Designing an antibody against a P-II nitrogen regulatory protein

The target is nitrogen regulatory protein P-II from Streptacidiphilus.

Target sequence: MKLITAVLPASGFERVHEALRTLGIPGVTVTTVFARGVGPAHDEVYRGTRRRVELQPAVRLDLVTPDADAPDIVHVIAVAGVRGSIWVTPVERVVRIRTREWGETAL

Starting antibody Fv: VH: DVKLVESGGGLVKLGGSLKLSCAASGFTLSEFVMSWVRQTPEKRLELVAVILRSSSIKYYPDTVKGRFTISRDNAQNTLYLQMSSLKSEDTALYYCARTDSYETLGFDYWGQGTTLTVSS VL: DVVMTQTPLSLPVSLGDQASISCRSSQSLLNSNGDNNLHWYLQKPGQSPKLLIYKASNRFSGVPDRFSGSGSGTDFTLKISRVEAEDLGVYFCSQSIFVHYTFGGGTKLEIK

Predicted complex (target, then binder):
């Protein structure tokens, strides 16, 4: 099993989410984050002081998939996304709490 | 050499069923995303179904969703399309096609096709 | 769905002419890796489609260098520098931005 994680600017999230929905991927977790490098840095005035703002609001997306499908799902996210980063982490075990199913049947 | 050979086409009545086969050689079918693409009598190309490498994820456009099922037998290196509730608009030449999702991202190899004719 | 529009629908040429075929998409085909998810296929008479150009500008294996692809985003062009008899047939563009792959309506390259 693989955990696929993507950090996207908010403007790219809807297109990625629709692409994953079209594939019928049910287990997508979405988290609001701040990230450096998802948008251009800019200056803001805060309490009369100019400062460099590098952390931008972003969306983190997580899903678990069989090993064989991970490259295809990474491809789908990369194709649908405008900007962002994707990484893949091995998952030792997956269990569905309600049914206690293990592995791919737990998804 | 990569080769795809479709079979199982024919004449079927409205509402009927038919199963198409695609025999693959020169590559391992389970290592690739596979698709069925049809060519209508008007010569338009339309996606019919996609199956990802584990066979757990499948995609169908709305025109065929619920009527068609893509599957494969990795031991026989064969792709299938089970069709049911056939309509006149399903009349077409059906191709199986391979995608290399690492390099080309397109359909890098196609079979010669098998013809389905749906008659009233 | 991503709509692919090809022009012209028919392109009569003489052998040795330069030919140019246009493909426009309803959405940008540029992905986060900088690749354009636009592909060109040639279907010769009585044959299945064959991949010609992938990712807008890359020739597939065995494709002569008289074929070239260009464009980015929504506007793409296929050029043939010197048309040969074996180049005759129908050219299709296609997008792969989502699993719902869509095709242009085709351009028939034929002798005047």
């Amino acid at each position: 099993m693989k955990l696929i994680t993507a950090v996207l600017p908010a403007s790219g999230f809807e297109r990625v989410h629709e692409a994953l929905r079209t594939l019928g991927i049910p287990g997508v977790t979405v988290t609001t984050v701040f990230a450096r490098g998802v948008g251009p840095a800019h200056d803001e005035v805060y309490r009369g002081t100019r400062r460099r703002v590098e952390l931008q609001p972003a969306v983190r997306l997580d899903l678990v998939t069989p090993d064989a499908d991970a490259p295809d799902i990474v491809h789908v996210i990369a194709v649908a996304g405008v900007r962002g980063s994707i990484w893949v982490t091995p998952v030792e075990r997956v269990v569905r709490i309600r049914t206690r199913e293990w592995g791919e049947t737990a998804l | 050499d990569v080769k795809l050979v479709e079979s199982g086409g024919g004449l079927v009545k409205l509402g009927g069923s038919l199963k198409l086969s695609c025999a693959a050689s020169g590559f391992t079918l389970s290592e690739f995303v596979m698709s069925w693409v049809r060519q209508t009598p008007e010569k338009r190309l339309e996606l019919v179904a996609v199956i990802l490498r584990s066979s757990s994820i499948k995609y169908y456009p709305d025109t065929v969703k619920g009527r068609f099922t893509i599957s494969r037998d990795n031991a026989q290196n064969t792709l299938y399309l089970q069709m049911s509730s056939l309509k006149s608009e399903d009349t077409a030449l059906y191709y199986c096609a391979r995608t290399d999702s690492y390099e080309t991202l397109g359909f890098d190899y196609w079979g010669q096709g098998t013809t389905l004719t749906v008659s009233s | 769905d991503v709509v692919m529009t090809q022009t012209p629908l028919s392109l009569p040429v003489s052998l040795g002419d330069q030919a140019s075929i246009s493909c426009r998409s309803s959405q940008s085909l540029l992905n986060s890796n900088g690749d354009n998810n636009l592909h060109w296929y040639l279907q010769k008479p009585g044959q299945s489609p064959k991949l010609l150009i992938y990712k807008a500008s890359n020739r597939f294996s065995g494709v002569p260098d008289r074929f070239s692809g260009s464009g980015s985003g929504t506007d793409f062009t296929l050029k043939i520098s010197r048309v040969e008899a074996e180049d005759l047939g129908v050219y299709f563009c296609s997008q792969s931005i989502f699993v719902h792959y869509t095709f242009g309506g085709g351009t028939k390259l034929e002798i005047k």

Numbering is sequential along each chain, following no antibody scheme. The target site spans two helical stretches, Arg15 to Leu23 and Ala68 to Ala80, plus nearby loops. It offers acidic Asp69 and Asp72, the ring of His75, and hydrophobic Leu23, Val76 and Val79. All structures and binding effects here are computed, not measured.

1. The first round tries heavy Y102F in CDR-H3, where tyrosine rests against target Pro71. The variant is predicted to roughly preserve affinity. Phenylalanine instead meets target Asp72, His75 and Val76, with a backbone hydrogen bond to His75, apparently an even trade. The starting design stays.

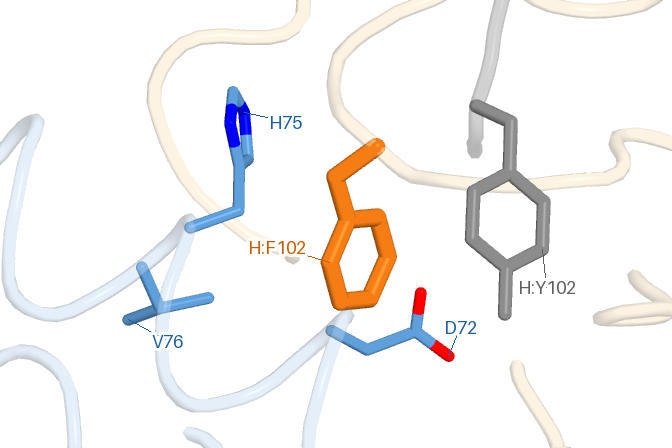
Heavy Y102F, with the old side chain overlaid in gray, the new one in orange, and target Asp72, His75 and Val76 in blue. Only one of the repeated predictions is pictured each time, with dashes for its possible hydrogen bonds; a bond that most other predictions lack is treated as absent in the text.

2. Light S28R and N31L replace a serine grazing target Arg15 and an asparagine against Val79. With both in place, the target is predicted to be engaged about as well as before. Arginine finds no steady partner and leucine keeps the Val79 contact, so little seems gained. Neither is kept.

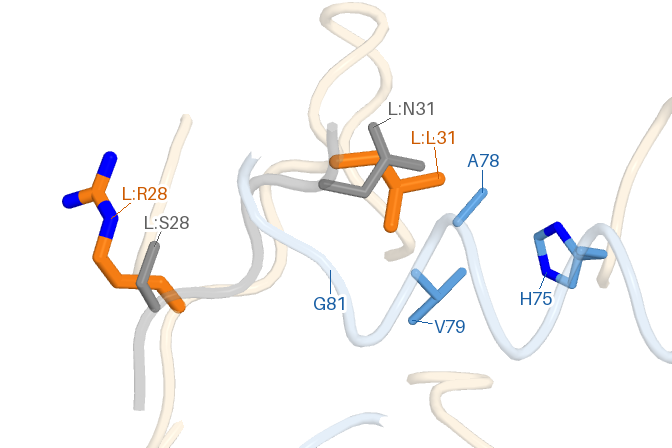
Light S28R and N31L with target His75, Ala78, Val79 and Gly81.

3. Heavy V33W and L52N change a valine that skims target Asp72 and a leucine packed against it. Predicted binding goes up, and both carry forward. Tryptophan hydrogen-bonds to Asp72 and covers it and Val76, while asparagine hydrogen-bonds to Asp69 and Asp72. Fuller packing and added polar bonds could each contribute.

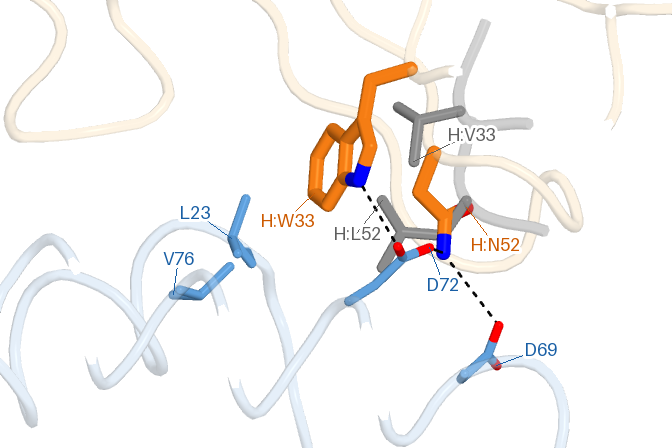
Heavy V33W and L52N with target Asp69, Asp72 and Val76.

4. Heavy S101G and Y102F alter a serine with a backbone hydrogen bond to target His75 and a tyrosine against Pro71 and His75. They leave the modelled hold looser than that of the best design so far and are dropped. The pose shifts, glycine has no steady contact, and heavy Trp33 loses target Val76. Since Y102F alone is neutral in round 1, glycine's flexibility is a plausible cause.

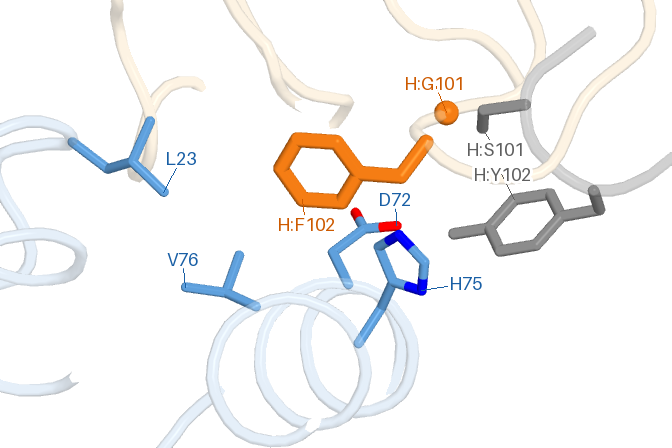
Heavy S101G and Y102F with target Asp72, His75 and Val76.

5. Heavy W33H and Y102W come with light N31E. The old residues touch target Asp72 and Val76, Pro71 and His75, and Val79, respectively. Predicted affinity is lower, so none is kept. In a shifted pose, histidine still bonds to Asp72 but lacks the indole's packing, the new tryptophan meets Asp72 and His75, and glutamate hardly reaches Val79. Lost hydrophobic contact may be responsible.

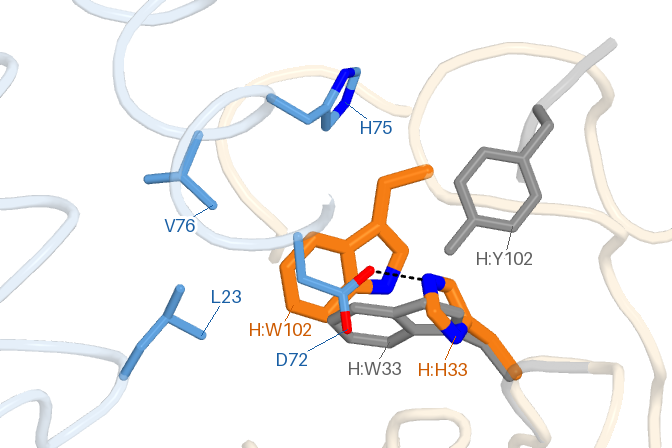
Heavy W33H and Y102W with target Asp72, His75 and Val76.

6. Heavy W33L alone replaces the tryptophan that bonds to target Asp72 and covers Val76. The variant is computed to be affinity-lowering and is set aside. Leucine only brushes Asp72, and heavy Leu105 loses target Val79. Hydrophobicity alone seems insufficient here, whereas an indole supplies both reach and a hydrogen-bond donor.

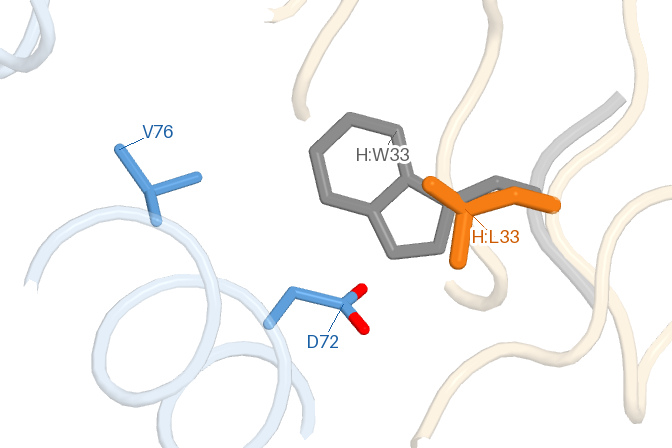
Heavy W33L with target Asp72 and Val76.

7. Heavy S56R changes a CDR-H2 serine hydrogen-bonded to target Asp69. With it in place, predicted engagement is better than with the best design so far, and the replacement is kept. Arginine lies against target Pro66 and Asp69, where its length and positive charge probably suit the acidic surface.

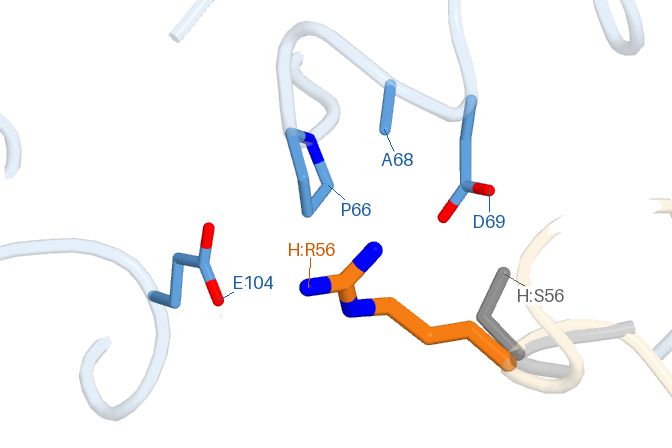
Heavy S56R with target Pro66, Asp69 and Glu104.

8. Light N31F replaces the asparagine against target Val79. Computed binding goes down, so asparagine stays. Phenylalanine still touches Val79, but light Leu30 loses its backbone hydrogen bond to target Arg15, and light Ser32 its bonds to Ala78 and Gly81. The bulky ring likely unsettles CDR-L1.

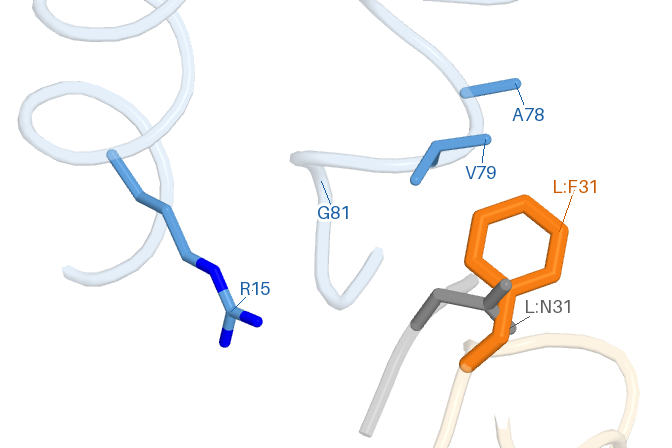
Light N31F with target Arg15, Ala78, Val79 and Gly81.

9. Heavy R53M and light I97A replace an arginine salt-bridged to target Asp72 and an isoleucine against Arg15. The pair leaves the predicted hold looser and is discarded. Methionine only grazes Asp72, and alanine scarcely reaches target Val79 and Ala80. The lost charge, the lost bulk, or both could explain this.

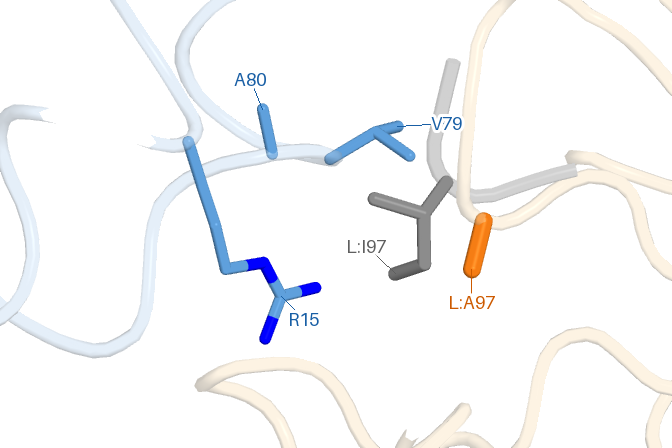
Light I97A with target Arg15, Val79 and Ala80.

10. Heavy R53Y and S54T come with light H100A. Beforehand, arginine pairs with target Asp72, serine bonds to Asp69, and histidine brushes Thr22. Predicted affinity is far lower, and none is kept. No reliable pose emerges, so there are no new contacts to explain the result, though disturbing the partners of both aspartates is a possible cause.

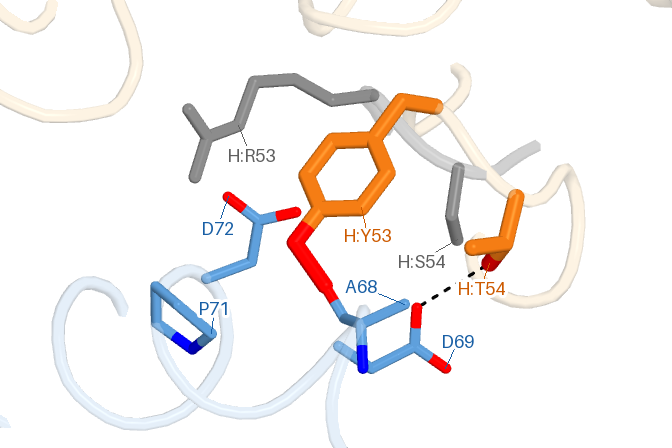
Heavy R53Y and S54T with target Ala68, Asp69, Pro71 and Asp72.

11. Heavy N52Y and S54Y join light S32W. Both old heavy residues bond to target Asp69, the asparagine also to Asp72, while the light serine bonds to the backbone of Ala78 and Gly81. The variant is predicted to be strongly affinity-lowering and is dropped. The antibody cannot be placed with confidence; perhaps large rings crowd these close polar contacts.

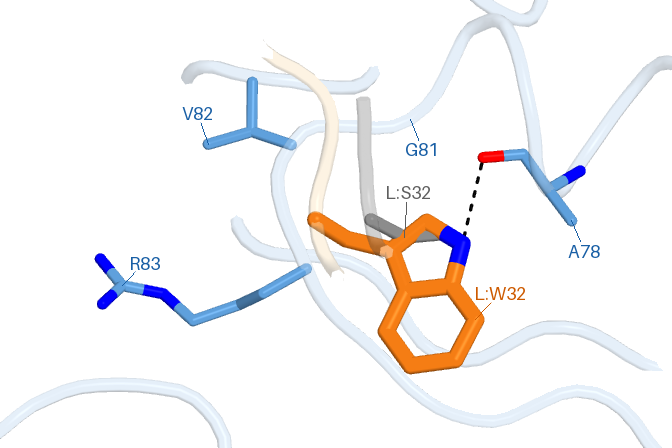
Light S32W with target Ala78, Gly81, Val82 and Arg83.

12. Heavy S101L accompanies light F98S and V99T. Serine now only skims target His75, phenylalanine covers Arg15 and Ala19, and valine meets Leu23. With the replacements in place, modelled engagement is worse, and none carries forward. Leucine gains contact with His75 and threonine retains Leu23, but light Ser98 has no stable partner, making the missing ring the likeliest cause.

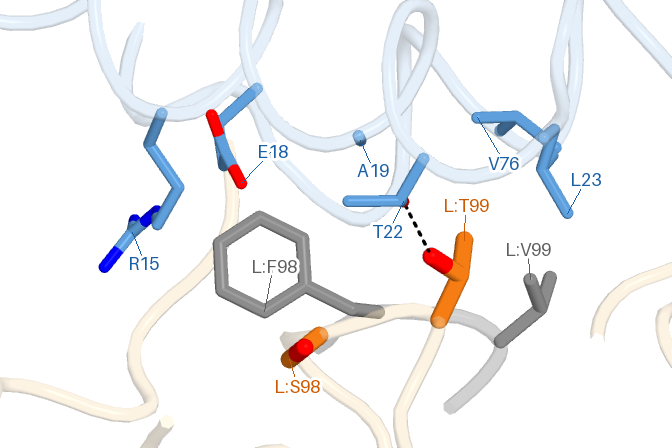
Light F98S and V99T with target Arg15, Ala19 and Leu23.

13. Heavy S101T and L105D come with light N31S. The old serine grazes target His75, while leucine and asparagine both touch Val79. Predicted binding goes up, and all three are kept. Threonine packs against His75, aspartate hydrogen-bonds to it, and the new serine maintains the Val79 contact. A better match to His75 may underlie the shared gain.

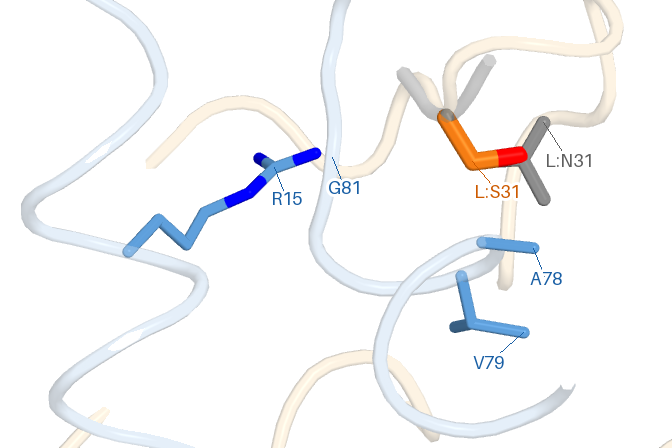
Light N31S with target Arg15, Ala78, Val79 and Gly81.

14. Light F98Y adds a hydroxyl to the CDR-L3 ring lying across target Arg15, Glu18 and Ala19. It leaves the computed hold about as it was. Tyrosine touches the same residues, suggesting that the ring does the work. Phenylalanine stays.

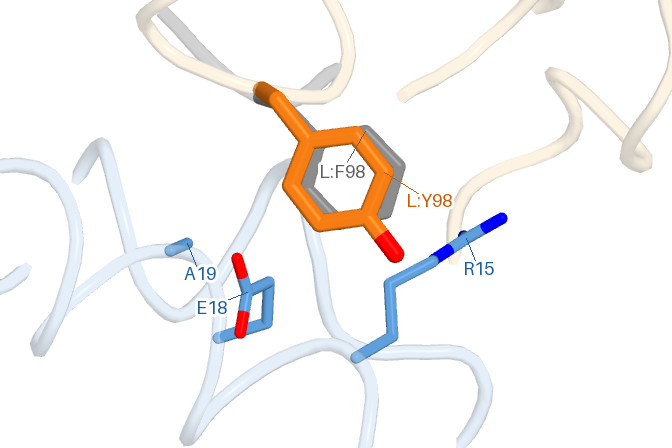
Light F98Y with target Arg15, Glu18 and Ala19.

15. Heavy N52L comes with light N37Q and V99T. The heavy asparagine bonds to target Asp69 and Asp72, the light one hardly reaches Val79, and valine meets Leu23. Predicted affinity is higher than for the best design so far, and all three carry forward. Leucine packs against Asp72, the longer glutamine reaches Val79, and threonine keeps Leu23. Heavy Trp33 also gains target His75. Closer packing may outweigh the lost hydrogen bonds, though no single replacement can be credited.

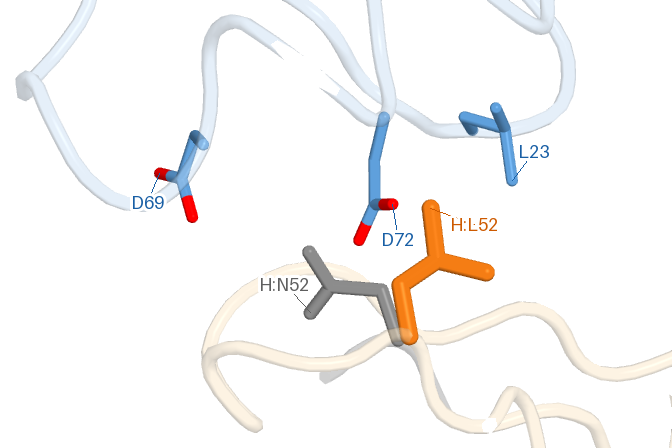
Heavy N52L with target Leu23, Asp69 and Asp72.

16. Heavy W33K and I57N join light Q37F. Tryptophan contacts target Asp72, His75 and Val76; isoleucine contacts Leu23, Asp69 and Ile73; and glutamine contacts Val79. The variant is computed to lower affinity sharply and is rejected. Its pose is too uncertain to interpret, but removing two hydrophobic anchors could plausibly contribute.

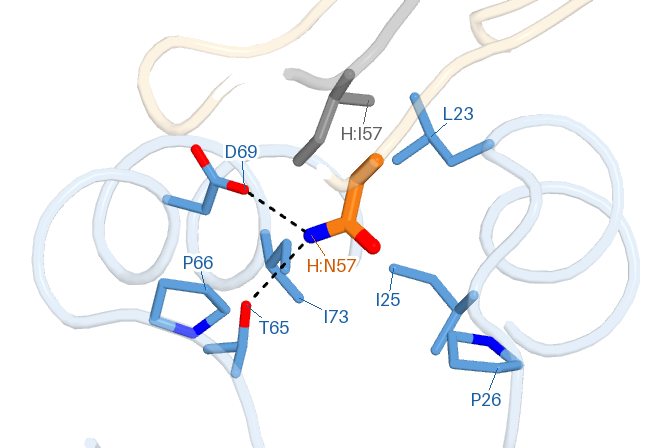
Heavy I57N with target Leu23, Asp69 and Ile73.

The best design overall comes from round 15 and is predicted to bind far better than the start, with a confidently modelled interface. It carries heavy V33W, S56R, S101T and L105D, and light N31S, N37Q and V99T; heavy position 52 is back to leucine.

Final sequence: VH: DVKLVESGGGLVKLGGSLKLSCAASGFTLSEFWMSWVRQTPEKRLELVAVILRSSRIKYYPDTVKGRFTISRDNAQNTLYLQMSSLKSEDTALYYCARTDTYETDGFDYWGQGTTLTVSS VL: DVVMTQTPLSLPVSLGDQASISCRSSQSLLSSNGDNQLHWYLQKPGQSPKLLIYKASNRFSGVPDRFSGSGSGTDFTLKISRVEAEDLGVYFCSQSIFTHYTFGGGTKLEIK

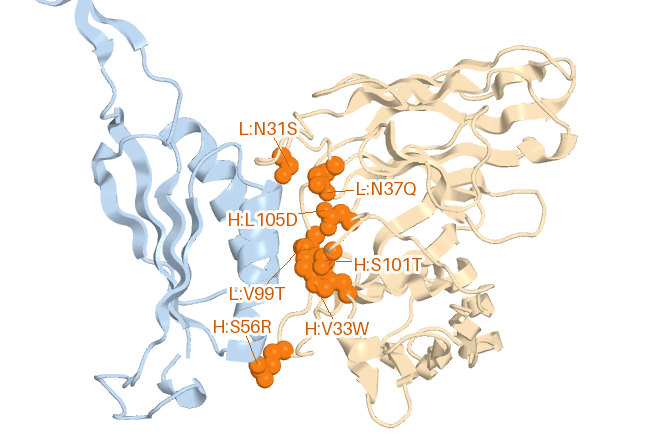
The final complex, with the target pale blue, the binder pale orange, and side chains that differ from the start as orange spheres.

For this target, the predictions favor a heavy chain that meets Asp69 and Asp72 with positive charges and hydrogen-bond donors, namely heavy Trp33, Arg53, Ser54 and Arg56. Single replacements support Trp33 and Arg56 most directly. Heavy position 52 accommodates leucine or asparagine, and heavy Ile57 supplies hydrophobic contact with target Leu23 and Ile73. Polar heavy Thr101 and Asp105 appear to suit target His75, although they are tested only in combination.

On the light chain, the predictions favor small residues at 31 and 32 against the target backbone from Ala78 to Gly81, enough reach at 37 to meet target Val79, and an aromatic ring at 98 over target Arg15 and Ala19. They argue against shrinking heavy Trp33 or placing a bulky ring at light 31. Less certainly, because those replacements come in groups, they also disfavor neutralizing heavy Arg53, trimming light Ile97 or Phe98, and putting glycine at heavy 101 or large aromatics at heavy 52 to 54 or light 32.